Q: How can a binder cover a site where greasy side chains lie among charged groups and exposed backbone? The target is a bacterial ester cyclase, and the binder a 94-residue helical minibinder.

Target: MSVTQSYEERIRFANDELINKGKTAAVEEYFTETYVAYAEDKKYEGHAFAKRYIKQLHKAIGKIKIEKITFLSHDENKVTWQRKVSGVHQADMKGIPASGKKVVWHDMVVSRFEGEKIAEDWCNSELKGELLVKVPKG

Starting binder: DEDDDEDDDEDDDEDDDEKFLSLLRELFRDYRAVRRLKKYFLEFFKNSNGTDENVELVIKYFRRRMKKLIKLLQKYLKESGNPDVKEFEKLLKQ

Co-folded model of the target and the binder:
Amino acid sequence: MSVTQSYEERIRFANDELINKGKTAAVEEYFTETYVAYAEDKKYEGHAFAKRYIKQLHKAIGKIKIEKITFLSHDENKVTWQRKVSGVHQADMKGIPASGKKVVWHDMVVSRFEGEKIAEDWCNSELKGELLVKVPKG
Amino acid sequence: DEDDDEDDDEDDDEDDDEKFLSLLRELFRDYRAVRRLKKYFLEFFKNSNGTDENVELVIKYFRRRMKKLIKLLQKYLKESGNPDVKEFEKLLKQ
């Protein structure tokens, strides 16, 4: 098994454990203790943040599941990939009131590995925009 | 002997306008992040084994993402009616 195939398997399994199953303890298995995510021009650090984000996501998005993961490119320690995710917007999230409606979105990610674990992610998520489209005008 | 709890109309006042402006600021930040991340992804592809098909997928993803963000910003800017919000609209056209 190539190193690249190993990274892809770890990404698939991490998404299954965290997104499909909500097992936040899996953060420790798949992400380094120094993990950093860059999203929305902000930097987010550590396992505690990652676990909190997963809990918040599962609280706000019911019946959440991975629809598809696509691997786009790689170099010796980075993988570019995309996930398509679906669920139901059932609770407030990021200041956006729950709409009760189905939501489908994509996340585009570059993951940098250190050994078998992800050390850094550069992320862009459609989620916030998709939630805002469904908010009724007040 | 004043009832301080009777001033709970704060939920109804400036909070809605400030929440709206906060969402607009977040959308602008997201728009800028999308533009910067697109450049970063394309640089990765130059130095990686990305196929031409996958490069086009990434370009189309970010193009759609930006179009949706611009439409959403335009929607909220028009509905606000606030003169200060038109400055955000000008920034989108740059």

A: It has to bury nonpolar surface while giving polar groups partners. All structures and binding outcomes here come from a predictive model, not from measurement.

Q: The first step edits the binder with R29->Q, Y61->E and Y76->N. What happens?

A: R29 sits near target K42, Y61 hydrogen-bonds to target N124 and lies against H106, M108 and E126, and Y76 bonds to target L132's backbone. Predicted binding is weaker, so the start remains the baseline. No reliable pose emerges, though glutamate may be repelled by target E126.

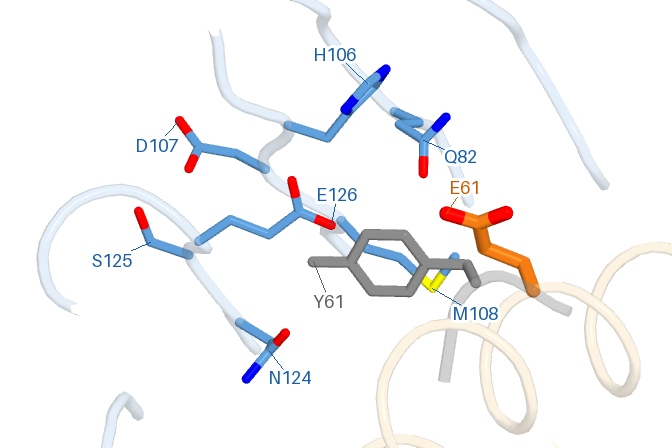
Y61->E near target M108, N124 and E126, with the old side chain gray, the new orange and target residues blue. Only one of the repeated predictions is pictured each time, with dashes for its possible hydrogen bonds; only those that persist from model to model count as bonds in the text.

Q: What about F44->W, N54->S and L72->K?

A: F44 touches target K78, N54 bonds to target L72's backbone, and the binder's own L72 meets target L132 and V133. This underperforms in silico and is dropped. Its placement is uncertain, but lysine plausibly suits that nonpolar patch poorly.

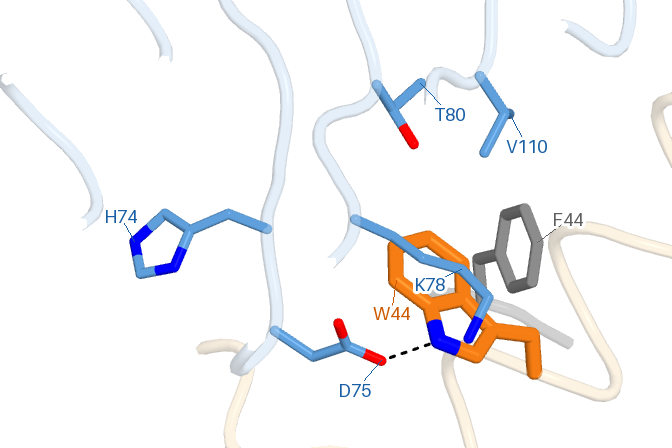
F44->W near target K78, T80 and V110.

Q: And E26->S with A33->S?

A: E26 pairs with target K128 but lies near the like-charged E40, while A33 rests on target E40 and D41. Predicted affinity rises sharply, making this the baseline. In a shifted pose, S26 hydrogen-bonds to target E40 and K128, and S33 keeps alanine's contacts. Relief of repulsion is a likely reason, though neither edit is isolated.

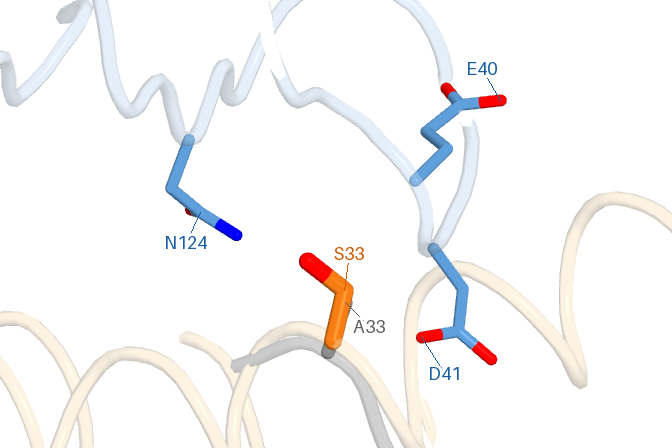
A33->S beside target E40 and D41.

Q: How do R29->F, Y61->S and L72->I fare?

A: R29 touches target K42, Y61 bonds to target N124, and binder L72 meets target G129 and L132. The design is far less likely to bind, by the model, and the baseline stays. There is no dependable pose, but serine is probably too short to replace tyrosine.

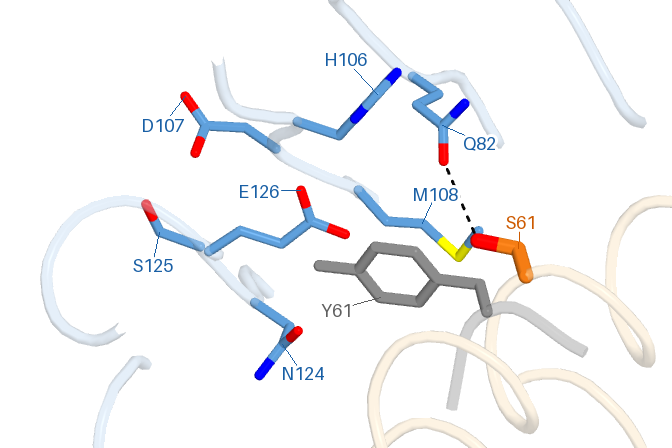
Y61->S near target M108, N124 and E126.

Q: Next, D7->T, F44->L and K68->M?

A: D7 has no lasting contact, F44 lies against target S73, H74, D75, K78 and T80, and K68 pairs with target E130. Predicted binding is stronger, and all three carry forward. T7 stays free, L44 reaches target V110, and M68 meets target V133. Both new nonpolar contacts may contribute.

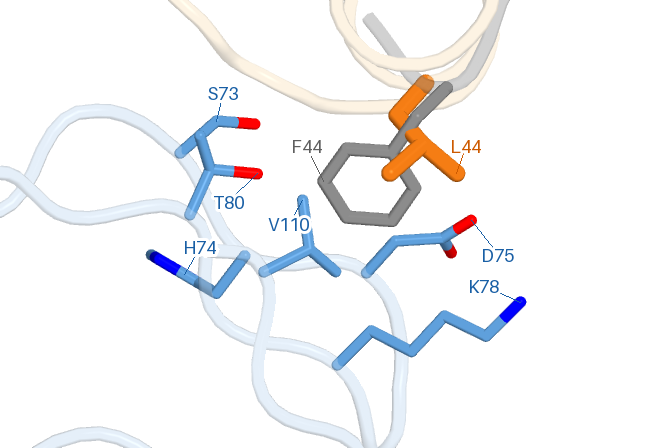
F44->L among target S73, K78 and V110.

Q: What of E6->F, N54->A and R64->K?

A: E6 grazes target K94, N54 bonds to target L72's backbone, and R64 pairs with target E126. The set is predicted to be harmless but no gain, so the baseline stands. F6 meets target Q56, A54 still touches target L72, and K64 keeps the salt bridge. N54's hydrogen bond may be dispensable.

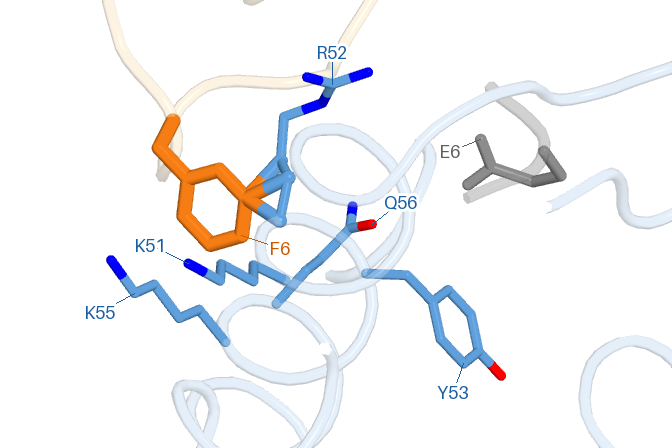
E6->F near target K55 and Q56, with the old binder overlaid on the new pose.

Q: And L23->Y, R32->K and L37->F?

A: L23 touches target L132, R32 pairs with target D41, and L37 sits on target W122 and N124. This outperforms in silico and becomes the baseline. The pose shifts, Y23 adds a bond to target G95's backbone, and K32 loses its partner. F37 spreads across target A39, E40, W122, C123 and N124. The larger rings plausibly fill space that leucine leaves open.

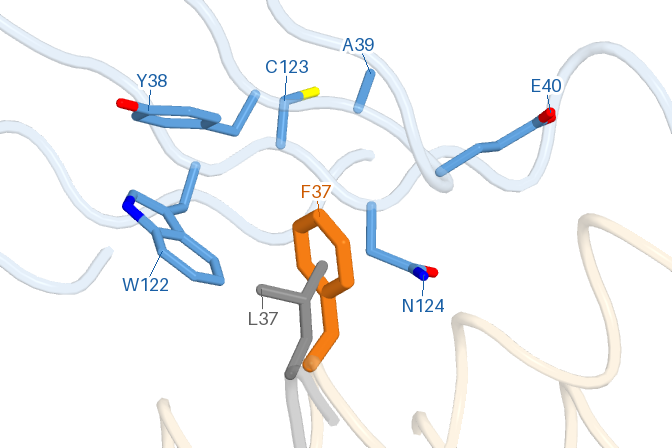
L37->F against target A39, W122 and N124.

Q: What follows from G50->A, Y61->Q and Y76->F?

A: G50 skims target L72 and S73, Y61 bonds to both the side chain and backbone of target N124, and Y76 bonds to target L132's backbone. Predicted affinity falls steeply, and nothing is kept. A50 changes little, Q61 bonds to target Q82 instead, and F76 keeps only its packing. The tyrosines' lost hydrogen bonds may be responsible.

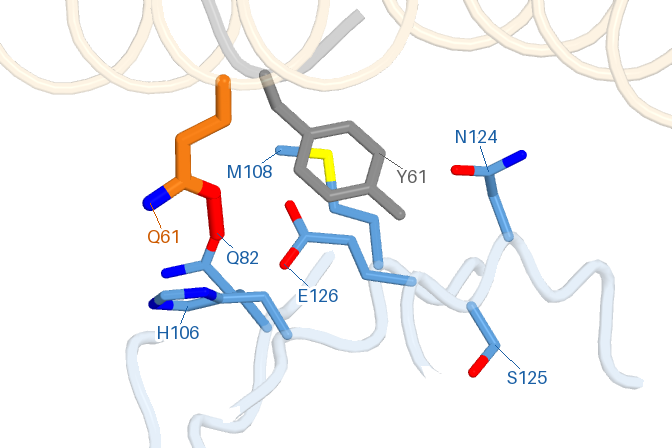
Y61->Q near target Q82, M108 and N124.

Q: Suppose G50->A and Y61->Q come with L57->I?

A: L57 rests on target L72, with G50 and Y61 as before. Predicted binding is much weaker than the baseline's. I57 loses steady contact, and Q61 again trades target N124 for Q82. Binder Y76 is intact here, so suspicion shifts toward position 61.

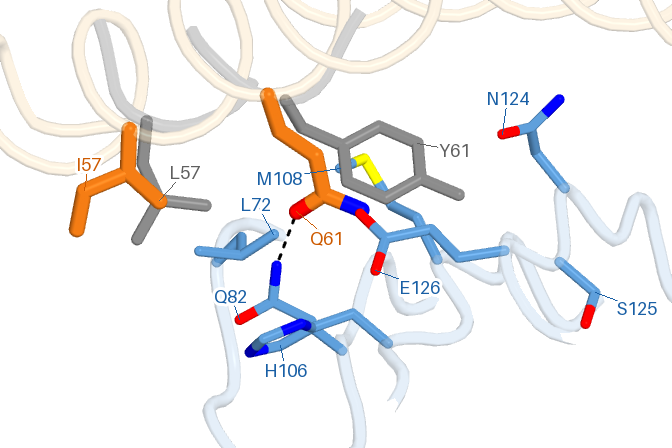
Y61->Q and L57->I near target L72, Q82 and N124.

Q: How about Y23->H, L44->F and N47->D?

A: Y23 bonds to target G95's backbone, L44 touches target K78 and V110, and N47 brushes target D75. The combination is predicted to be very harmful and is discarded. H23 meets target I96, K128 and L132 without that bond, F44 moves to target S73, H74 and D75, and D47 disengages. Lost contacts or repulsion from target D75 could explain it.

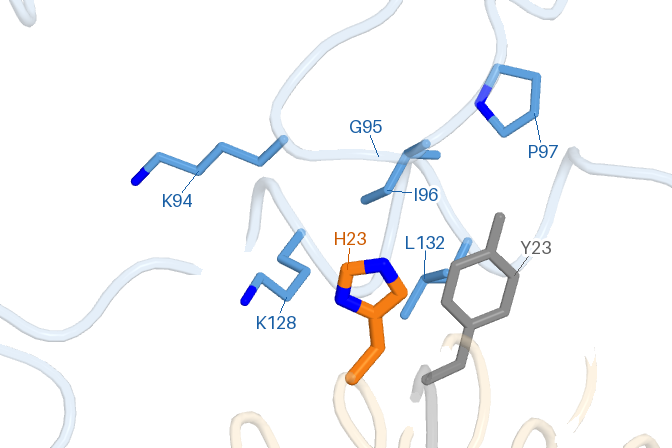
Y23->H near target G95, I96 and L132.

Q: And S22->R with Y61->Q?

A: S22 has no regular partner, while Y61 lies across target M108, N124 and E126. This underperforms badly in silico, leaving the baseline unchanged. R22 takes over Y23's bond to target G95, and Q61 only grazes target Q82 and M108. Glutamine accompanies a large loss with varied companions, which suggests that Y61 matters.

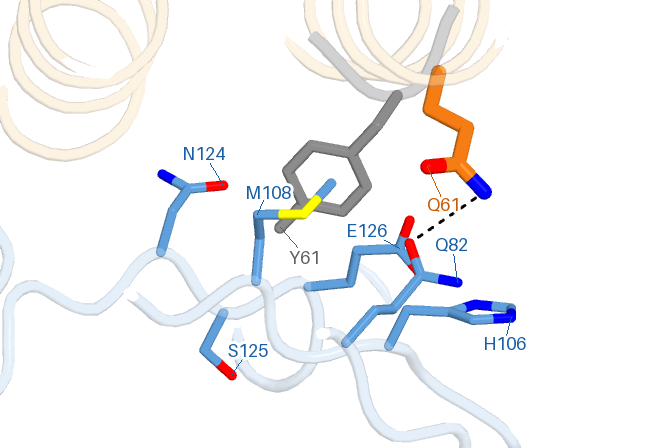
Y61->Q beside target Q82, M108 and N124.

Q: What do Y23->N, F41->L and L44->E do?

A: Y23 bonds to target G95, F41 covers target T80, M108, V109, V110 and W122, and L44 touches target K78 and V110. By the model, binding is far less likely, so none is retained. N23 loses the bond, L41 reaches only target T80 and M108, and E44 pairs with target K78 but approaches D75. Poorer coverage of the nonpolar strands probably contributes.

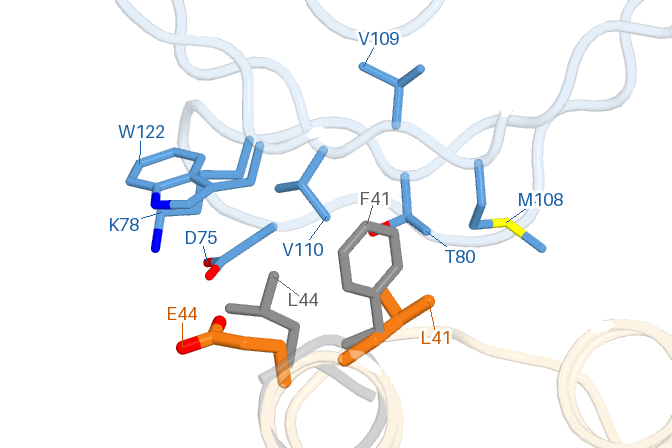
F41->L and L44->E near target K78, M108 and V110.

Q: Then D5->P and R65->V?

A: D5 makes no stable contact, whereas R65 bonds to target N124 and the S125 backbone and lies against E126. Predicted affinity falls far below the baseline's. The pose shifts, P5 stays free, and V65 hardly reaches the target. Valine's side chain cannot hydrogen-bond, the likelier cause, although proline could disturb the first helix.

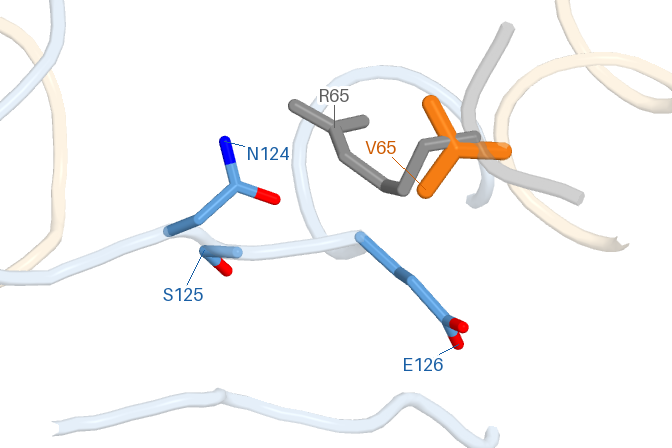
R65->V beside target N124, S125 and E126.

Q: What about R29->E, S48->T and Y61->N?

A: R29 now pairs with target E40 and D41, S48 skims target S73 and H74, and Y61 bonds to target N124. Predicted binding is far weaker, and the baseline holds. In a shifted pose, T48 packs more closely, E29 disengages, and N61 bonds to target Q82 instead. Reversing a charge beside an acidic loop and removing the tyrosine may both cost.

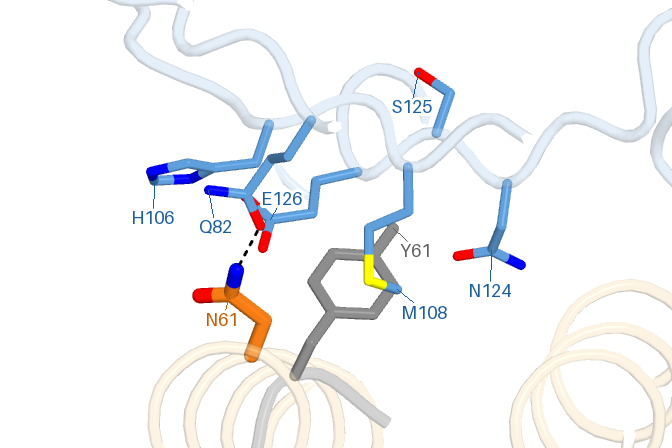
Y61->N near target Q82 and N124.

Q: And F41->A, R65->I and L91->E?

A: F41 covers the patch around target V110, R65 bonds to target N124 and S125, and L91 has no steady partner. Together they are predicted to be very harmful and are set aside. The pose moves, A41 and E91 make no lasting contact, and I65 merely brushes the target. Lost packing and hydrogen bonds plausibly add up.

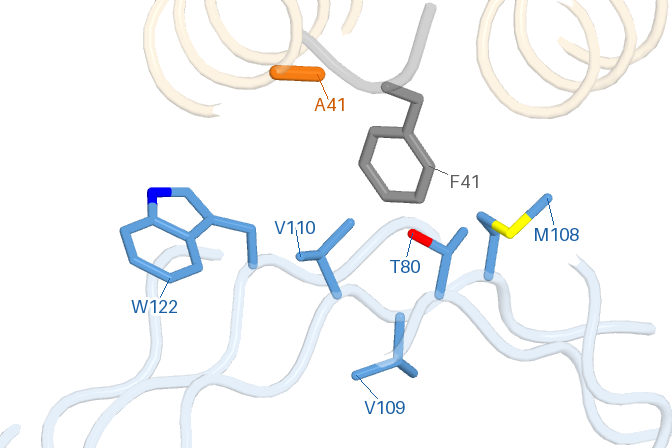
F41->A near target M108, V110 and W122.

Q: How do L27->K, F41->Y and G50->F turn out?

A: L27 touches target L132, F41 sits on the nonpolar strands, and G50 skims target L72 and S73. The design greatly underperforms the baseline in silico. Without a trustworthy pose, contacts cannot say why. A buried charge, a buried hydroxyl or a crowded loop are all possible.

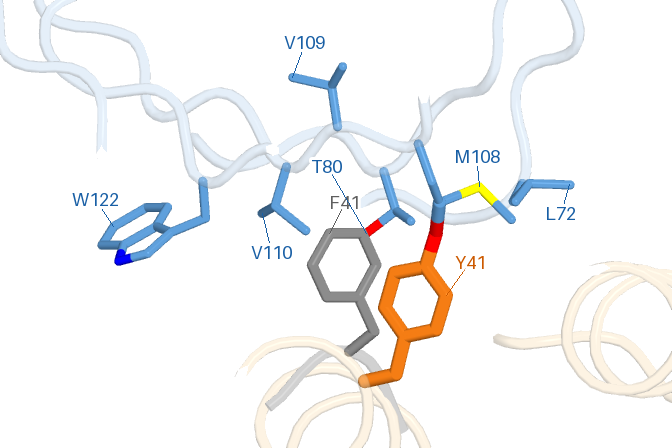
F41->Y near target T80, M108 and V110.

Q: Which design comes out best overall?

A: The baseline carrying D7->T, L23->Y, E26->S, R32->K, A33->S, L37->F, F44->L and K68->M. Its predicted binding is far stronger than the start's, with a confidently modelled interface.

Final binder: DEDDDETDDEDDDEDDDEKFLSYLRSLFRDYKSVRRFKKYFLELFKNSNGTDENVELVIKYFRRRMKMLIKLLQKYLKESGNPDVKEFEKLLKQ

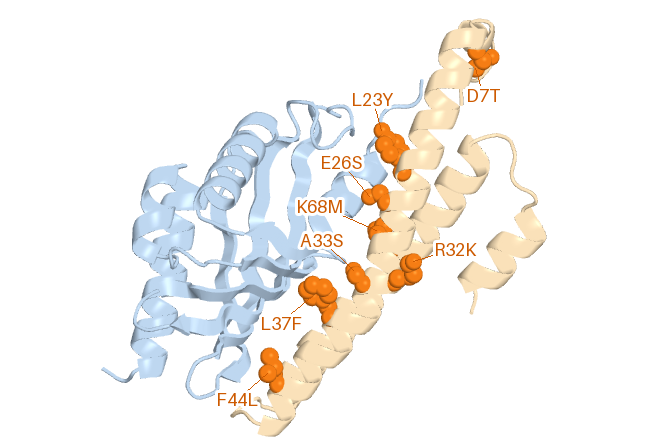
The final complex, with the target pale blue, the binder pale orange and side chains that differ from the start as orange spheres.

Q: So what does this target want from a binder?

A: The predictions favor nonpolar coverage of the target's strands around M108, V110 and W122, using the binder's F37, F41 and L44. They also favor long hydrogen-bonding side chains, Y61 and R65, at target N124. Near target E40, D41 and K128, they prefer a small neutral S26 and a positive R29. Binder Y23, L27, L72 and Y76 surround target L132, with the tyrosines also bonding to backbone.

Because the edits come in groups, these roles are inferences. Still, the predictions argue against replacing the binder's Y61 or F41, shortening R65, facing the target's acidic loop with acids, or putting lysine against target L132.